The target is the cyanophage baseplate Pam3 plug gp18 domain-containing protein.

Target sequence: MIMQQIPVTQSPHQEQTFEFNGTKIRLTLRFNSVGRFWAMDVFELVNQKQICTGQALACGVPLLVRSTQPYFFFLEDESGAELDPMEISDLGTRCFLYIGEKSS

Starting nanobody, numbered sequentially along the chain: QWQLVESGGGLVQAGGSLRLSCTASGFTVSKIDMGWYRQTAGNEREWVAFIRSTGITKYADSVKGRFTISRDNAKNTVYLQMNSLKPEDTAVYYCAAFDRAERILSWGQGTPVTVSS

Structure prediction before any mutation:
Amino acid sequence: MIMQQIPVTQSPHQEQTFEFNGTKIRLTLRFNSVGRFWAMDVFELVNQKQICTGQALACGVPLLVRSTQPYFFFLEDESGAELDPMEISDLGTRCFLYIGEKSS
Amino acid sequence: QWQLVESGGGLVQAGGSLRLSCTASGFTVSKIDMGWYRQTAGNEREWVAFIRSTGITKYADSVKGRFTISRDNAKNTVYLQMNSLKPEDTAVYYCAAFDRAERILSWGQGTPVTVSS
């Protein structure tokens, strides 16, 4: 099972493209300062398909973008306390984002 | 190898309660992160509740205060107690197991829950 770390920053709006297992993905991350949470949008470039919009990030829980997608996202809290990233500074410092392949 | 079997779904009126069960085989639930996800027709599968092998629990905002995840290690079973059910809780509920060390995520076949008004 392969899990790939997605390099992220503390910029409150960031976007990157990357490839995972042959799928080209555009990932958008936004910090909601009112609600104090990070959210993600996932878009598949070849298929031109919006997979999810505004998926809130939670630590320690596999984040599924759709039941049919062969991948999932996982946010690891390195402190072990499983605290969600409620501050803009939490992402990329305490909480690290990964993409992984779903078990068949 | 790993198998997860959900049960306990059904039809219930709004305001009612239901307890879902997930019995595992091929691994020990106390050593694995376990959770519940749900999916409505035409929508994305969303996480509902999660229990870490350490015992730490996490809940989606939409179910906090109404749902409780727990496990019974002697029966190798994880439960989702759903109280104060709303029609919006209608979905197919899936048990999931996440082996954090091996980074493997597995599911059951799902159990449907319908909440009528």

All structures and effects on binding described here are computed predictions, not laboratory measurements.

The first trial makes the change R103V in the binder's CDR3. For binding to the target it is predicted to be about neutral, and the starting design remains the incumbent. Arginine and valine both rest against M3, on a strand of the target, which suggests that the arginine's charge and length contribute little here.

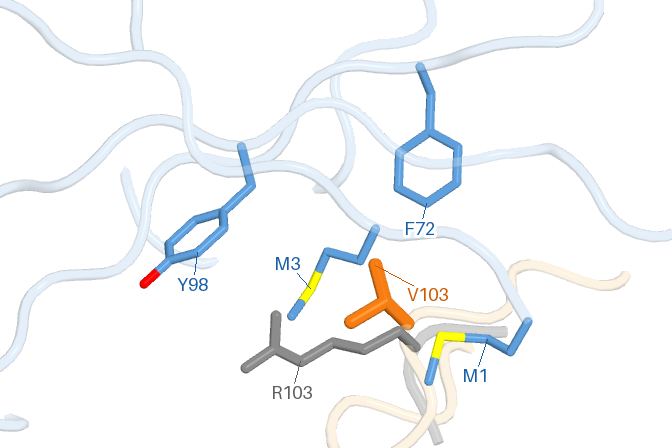
R103V with target residues M1, M3, F72 and Y98, showing the old side chain in gray, the new one in orange and the target's residues in blue. Each close-up shows one of several predicted models, with close polar atoms joined by dashes; the text follows the consensus of the predictions, so the two can differ.

Together, the CDR3 changes R100Q and I104Y are predicted to render the binder less potent. In the incumbent, R100 lies against target F74 and forms salt bridges with target E76 and E82, while I104 touches target M1. The variant has no reliably modelled pose. Losing the charge pairs is a plausible cost, but the tyrosine may also be responsible.

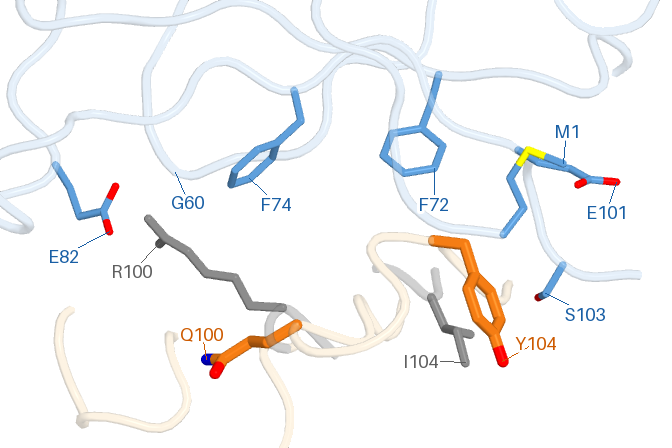
R100Q and I104Y, with target residues including M1, F74 and E82.

With R103F and I104V, the predicted interface is better than the incumbent's, and both changes are carried forward. Where arginine reached only target M3, phenylalanine also meets F72, F74, Y98 and G100, a largely hydrophobic patch on the target's strands. Binder V104 keeps the contact with target M1, while framework R45 loses its contact with target L64. The ring's wider coverage is a plausible explanation, although this trial does not separate the two changes.

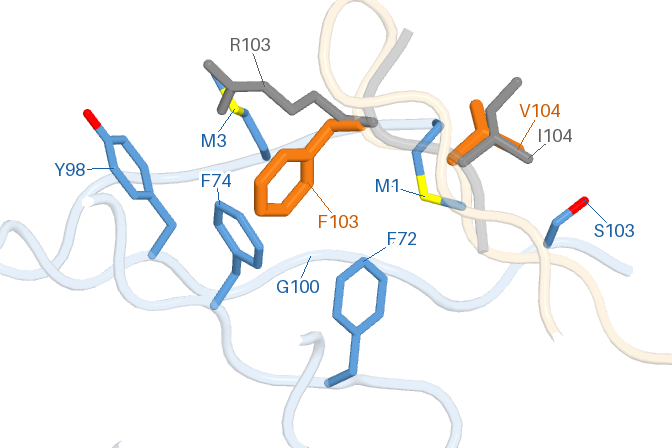
R103F and I104V, with target residues including M1, M3, F72, F74 and Y98.

Of the incumbent and its F103W variant, the better predicted binder is the variant, which becomes the new incumbent. Tryptophan retains the phenylalanine's partners, adds target M1 and I99, and forms a hydrogen bond to the backbone of target E101. The indole probably suits the site because it offers both a broader face and an NH donor. Elsewhere, binder I56 settles against target A81 and E82, binder K58 gains contact with target V61, and binder V104 leaves target M1.

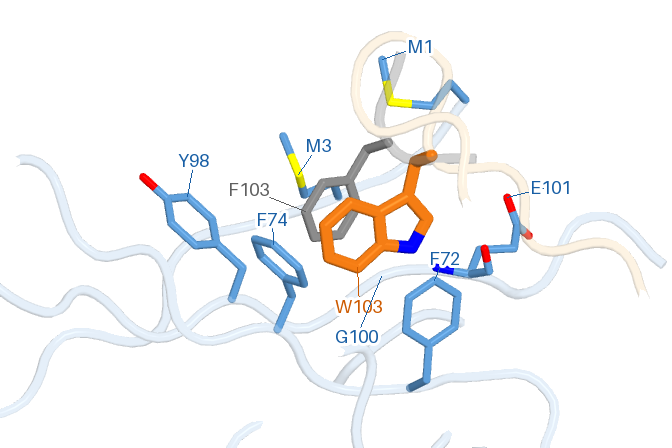
F103W among target residues M1, M3, F72, F74, Y98, G100 and E101.

F98T, also in CDR3, merits attention because it sharply impairs predicted binding. Binder F98 sits against target P62, F72 and F74, sharing the two phenylalanines with binder W103. With threonine, the complex cannot be modelled with confidence. A short, polar side chain presumably cannot cover this cluster of rings.

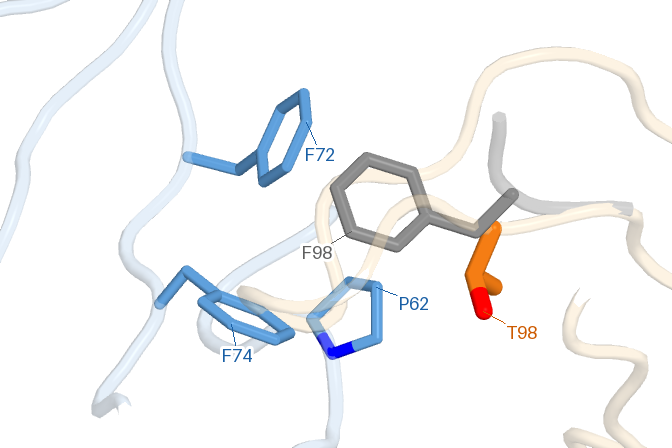
F98T laid onto the earlier design's pose, beside target P62, F72 and F74.

The combination of F98M and W103K is predicted to be highly detrimental to binding. It removes both binder rings that meet target F72 and F74, and no dependable pose emerges. Methionine is hydrophobic but lacks a flat face, and lysine would bring charge to a nonpolar patch, so either could contribute.

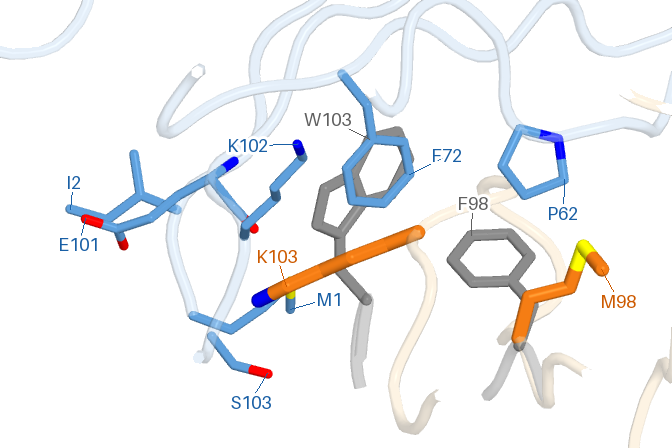
F98M and W103K laid onto the earlier design's pose, with target residues including P62, F72 and E101.

I56Y in CDR2, paired with V104Q in CDR3, is expected to render the binder less potent. Isoleucine touches both A81 and E82 in a target loop, whereas tyrosine keeps only E82. Valine rests on target S103, which glutamine merely grazes. Packing thins at both sites, and the loss cannot be assigned to one of them.

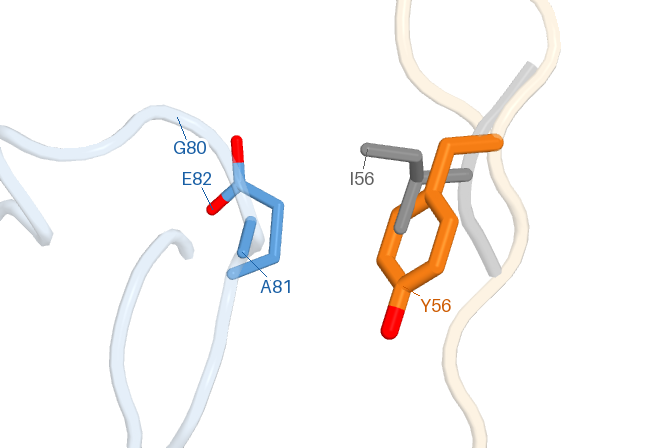
I56Y beside target G80, A81 and E82.

For F98V, the predicted interface is far worse than the incumbent's. No reliable pose is found once the phenylalanine's contacts with target P62, F72 and F74 are given up. Valine resembles threonine in shape but has no hydroxyl, so their shared outcome points to the missing ring more than to polarity.

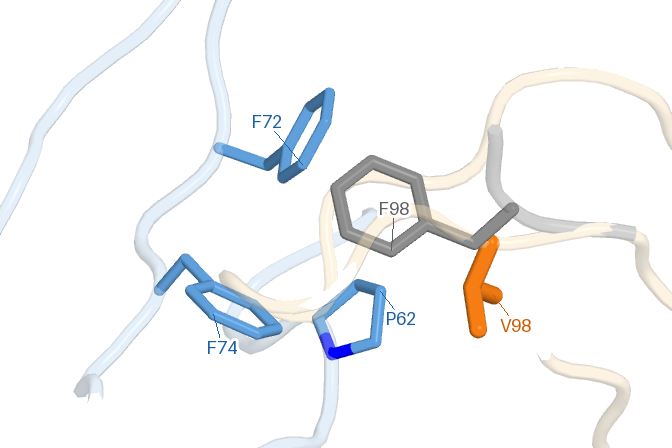
F98V laid onto the earlier design's pose, beside target P62, F72 and F74.

Between the incumbent and a variant carrying W103L and L105G, the incumbent is by far the better predicted binder. Binder L105 normally lies against target P62, V65 and F72, and glycine leaves no side chain to do so. Leucine at 103 has neither the indole's breadth nor its donor. The variant's placement is uncertain, but both changes plausibly erode the hydrophobic face of CDR3.

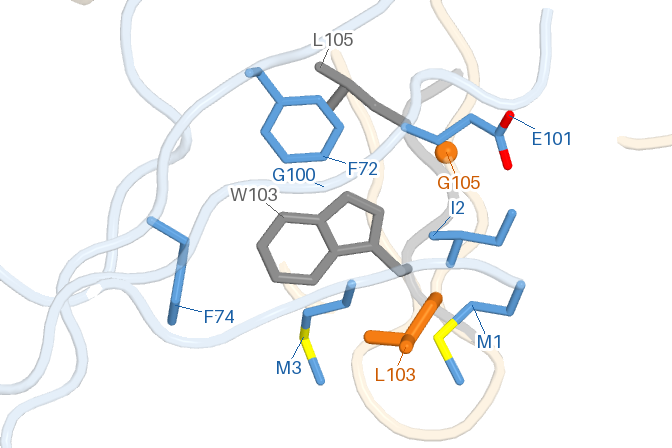
W103L and L105G laid onto the earlier design's pose, with target residues including M3, F72, F74 and E101.

The pairing of I56S with W103L is worth examining because it greatly weakens predicted binding. Leucine keeps only target M3 and F74 from the tryptophan's partners, and the hydrogen bond to target E101 disappears. Serine makes no lasting contact where isoleucine met target A81 and E82, and binder K58 no longer rests on target V61. The smaller side chains appear to leave two separate patches underfilled.

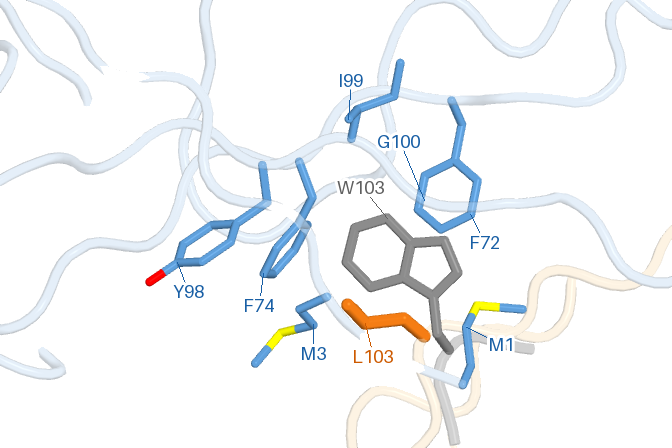
W103L among target residues M1, M3, F72, F74, Y98, I99 and G100.

For binding, K58S with W103R is predicted to be strongly detrimental. In the incumbent, K58 of CDR2 forms hydrogen bonds to the backbone of target C59 and E82, lies along C59 and V61, and makes a salt bridge with target D84. Serine is probably too short to span these partners, while arginine returns a charge to the tryptophan's hydrophobic site. The variant has no trustworthy pose, and the share of each change is unknown.

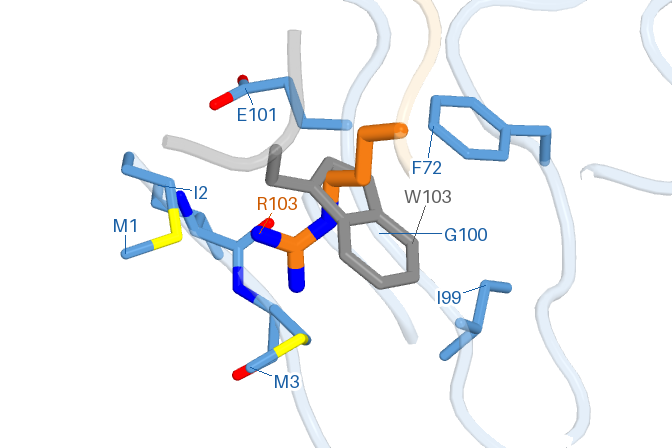
W103R laid onto the earlier design's pose, with target residues including M3, F72, I99 and E101.

F98V and W103R together are predicted to leave the binder much less potent. Both rings facing target F72 and F74 are again removed, and the binding arrangement is unresolved. Since F98V alone already causes a large loss, this trial says little about the arginine.

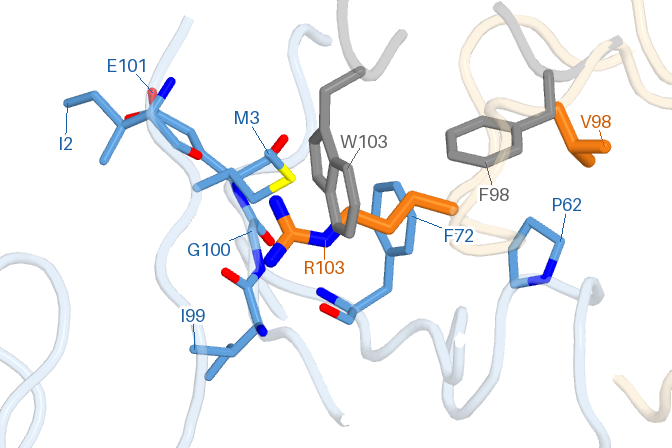
F98V and W103R laid onto the earlier design's pose, with target residues including M3, P62, F72 and E101.

The computed interface for F98I is much poorer than that of the incumbent. Isoleucine is larger than valine and strongly hydrophobic, yet it too yields no convincing pose. Target P62, F72 and F74 seem to need the reach and flat face of a ring, which a branched aliphatic chain does not supply.

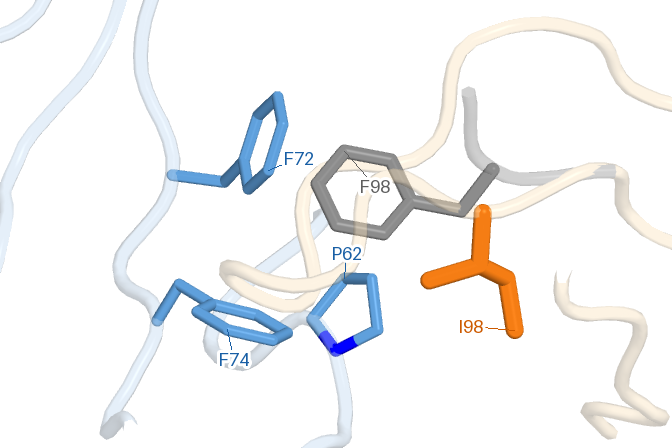
F98I laid onto the earlier design's pose, beside target P62, F72 and F74.

When the incumbent is compared with a variant bearing R52Y and W103F, the predictions favor the incumbent by a wide margin. Binder R52, in CDR2, touches target G60 and E82 and forms a salt bridge with the latter. The variant cannot be placed reliably. Phenylalanine at 103 has already ranked below tryptophan but did allow a defined complex, so a bulky tyrosine beside the target's loops may add a penalty of its own.

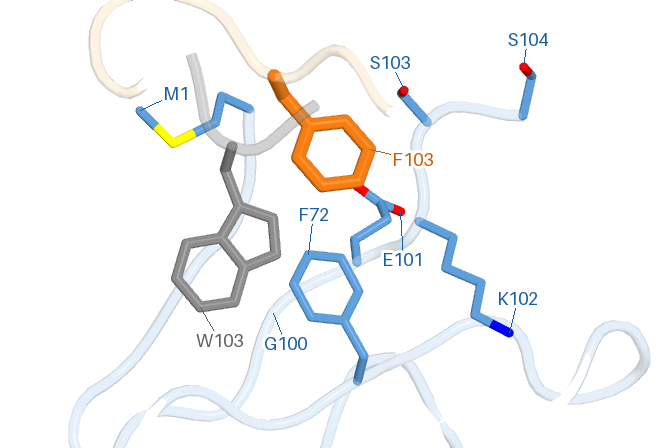
W103F laid onto the earlier design's pose, with target residues including M1, F72, G100 and E101.

F98Y deserves a look because it severely impairs predicted binding. Tyrosine preserves the ring that meets target P62, F72 and F74 and adds only a hydroxyl, yet the pose becomes uncertain. Aromatic character alone thus seems insufficient. The site may offer neither room nor a hydrogen-bonding partner for a polar tip.

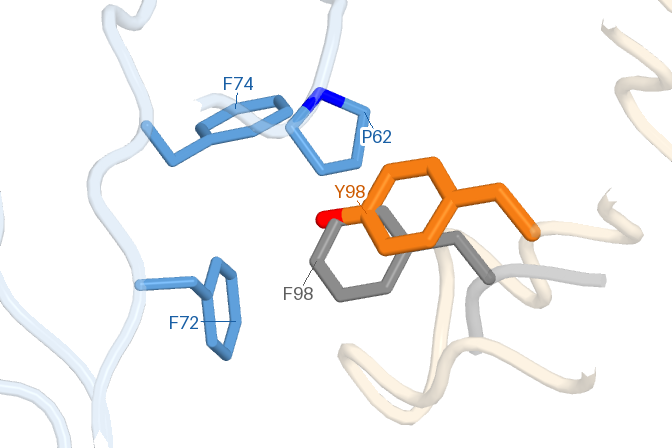
F98Y beside target P62, F72 and F74.

R52V is predicted to be highly beneficial for binding, and the variant becomes the incumbent. Valine still touches target E82 but gives up the arginine's salt bridge to it and the contact with target G60. Binder R100 also loses its salt bridge with target E76. These losses do not explain the gain. One possibility is that a compact side chain fits beside the target's loops with less crowding than arginine or tyrosine.

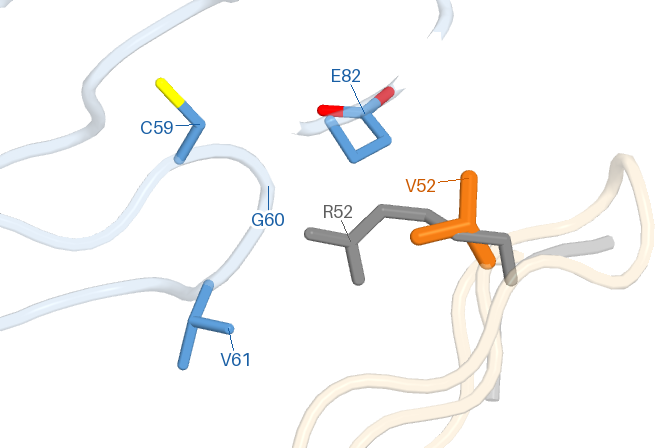
R52V beside target C59, G60, V61 and E82.

F98T, now made in the design carrying V52, is predicted to render the binder far less potent. Threonine holds no stable contact in place of those with target P62, F72 and F74, and the binder adopts a different pose. This suggests that binder F98 helps set the orientation of the whole nanobody.

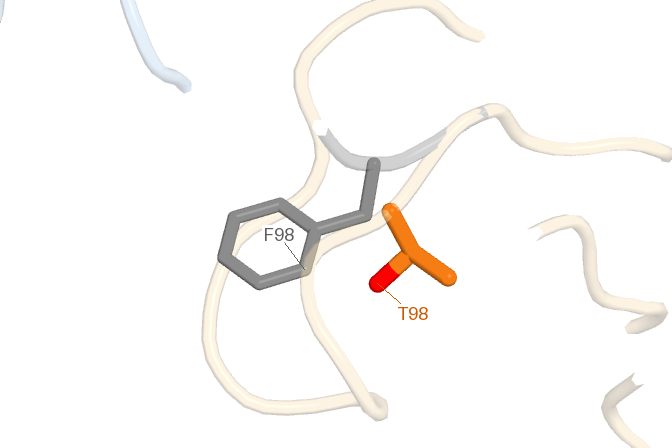
F98T with the old binder laid onto the new pose, where no target residue is near enough to be drawn.

With I56M and W103T, the predicted interface falls far below the incumbent's. In the incumbent, binder W103 contacts target I2, M3, F72, F74, Y98, I99 and G100 and bonds to the backbone of E101, while binder I56 covers target A81 and E82. No secure pose is obtained for the variant. Threonine seems much too small to replace the indole, though a cost from methionine cannot be excluded.

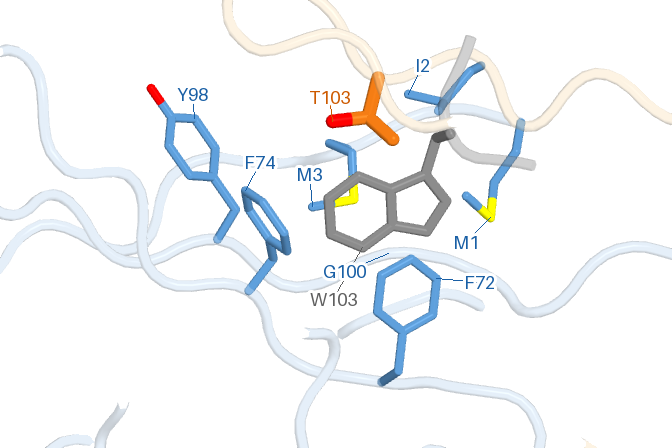
W103T with target residues M1, I2, M3, F72, F74, Y98 and G100.

The best design of the series carries R52V, R103W and I104V relative to the start. It is predicted to bind far better than the starting nanobody, and its interface is modelled with confidence.

Final sequence: QWQLVESGGGLVQAGGSLRLSCTASGFTVSKIDMGWYRQTAGNEREWVAFIVSTGITKYADSVKGRFTISRDNAKNTVYLQMNSLKPEDTAVYYCAAFDRAEWVLSWGQGTPVTVSS

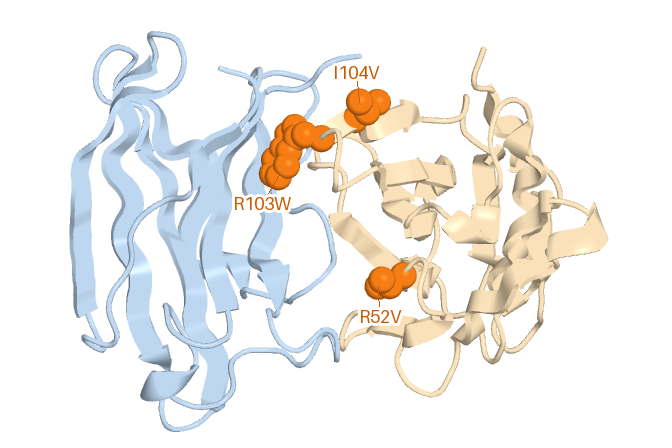
The whole final complex, with the target in pale blue, the binder in pale orange and the side chains that differ from the start as orange spheres.

Against this target, the predictions favor a hydrophobic CDR3 face built around target F72 and F74. Binder position 98 calls for phenylalanine, which also meets target P62. Position 103 does best with tryptophan, spread across the target's strands and hydrogen-bonded to the backbone of target E101. Binder L105 and R100 flank this core, the first against target P62, V65 and F72, the second against target F74 and E82. Both appear worth keeping, though each is changed only alongside another residue.

Along the target's loops, the favored CDR2 has a compact valine at 52, isoleucine at 56 against target A81 and E82, and lysine at 58 paired with target D84. Of these, only the preference at 52 is tested alone. Binder Y37, W47, F50 and W107 add aromatic contacts along the target loop from A58 to V65, and binder E44 pairs with target R66, but none of these is varied.

The predictions argue against threonine, valine, isoleucine and even tyrosine at binder position 98, and against exchanging the tryptophan at 103 for a smaller or charged residue. They also caution against keeping arginine at 52 merely for its salt bridge, since close nonpolar fit appears to matter more there than pairing charges.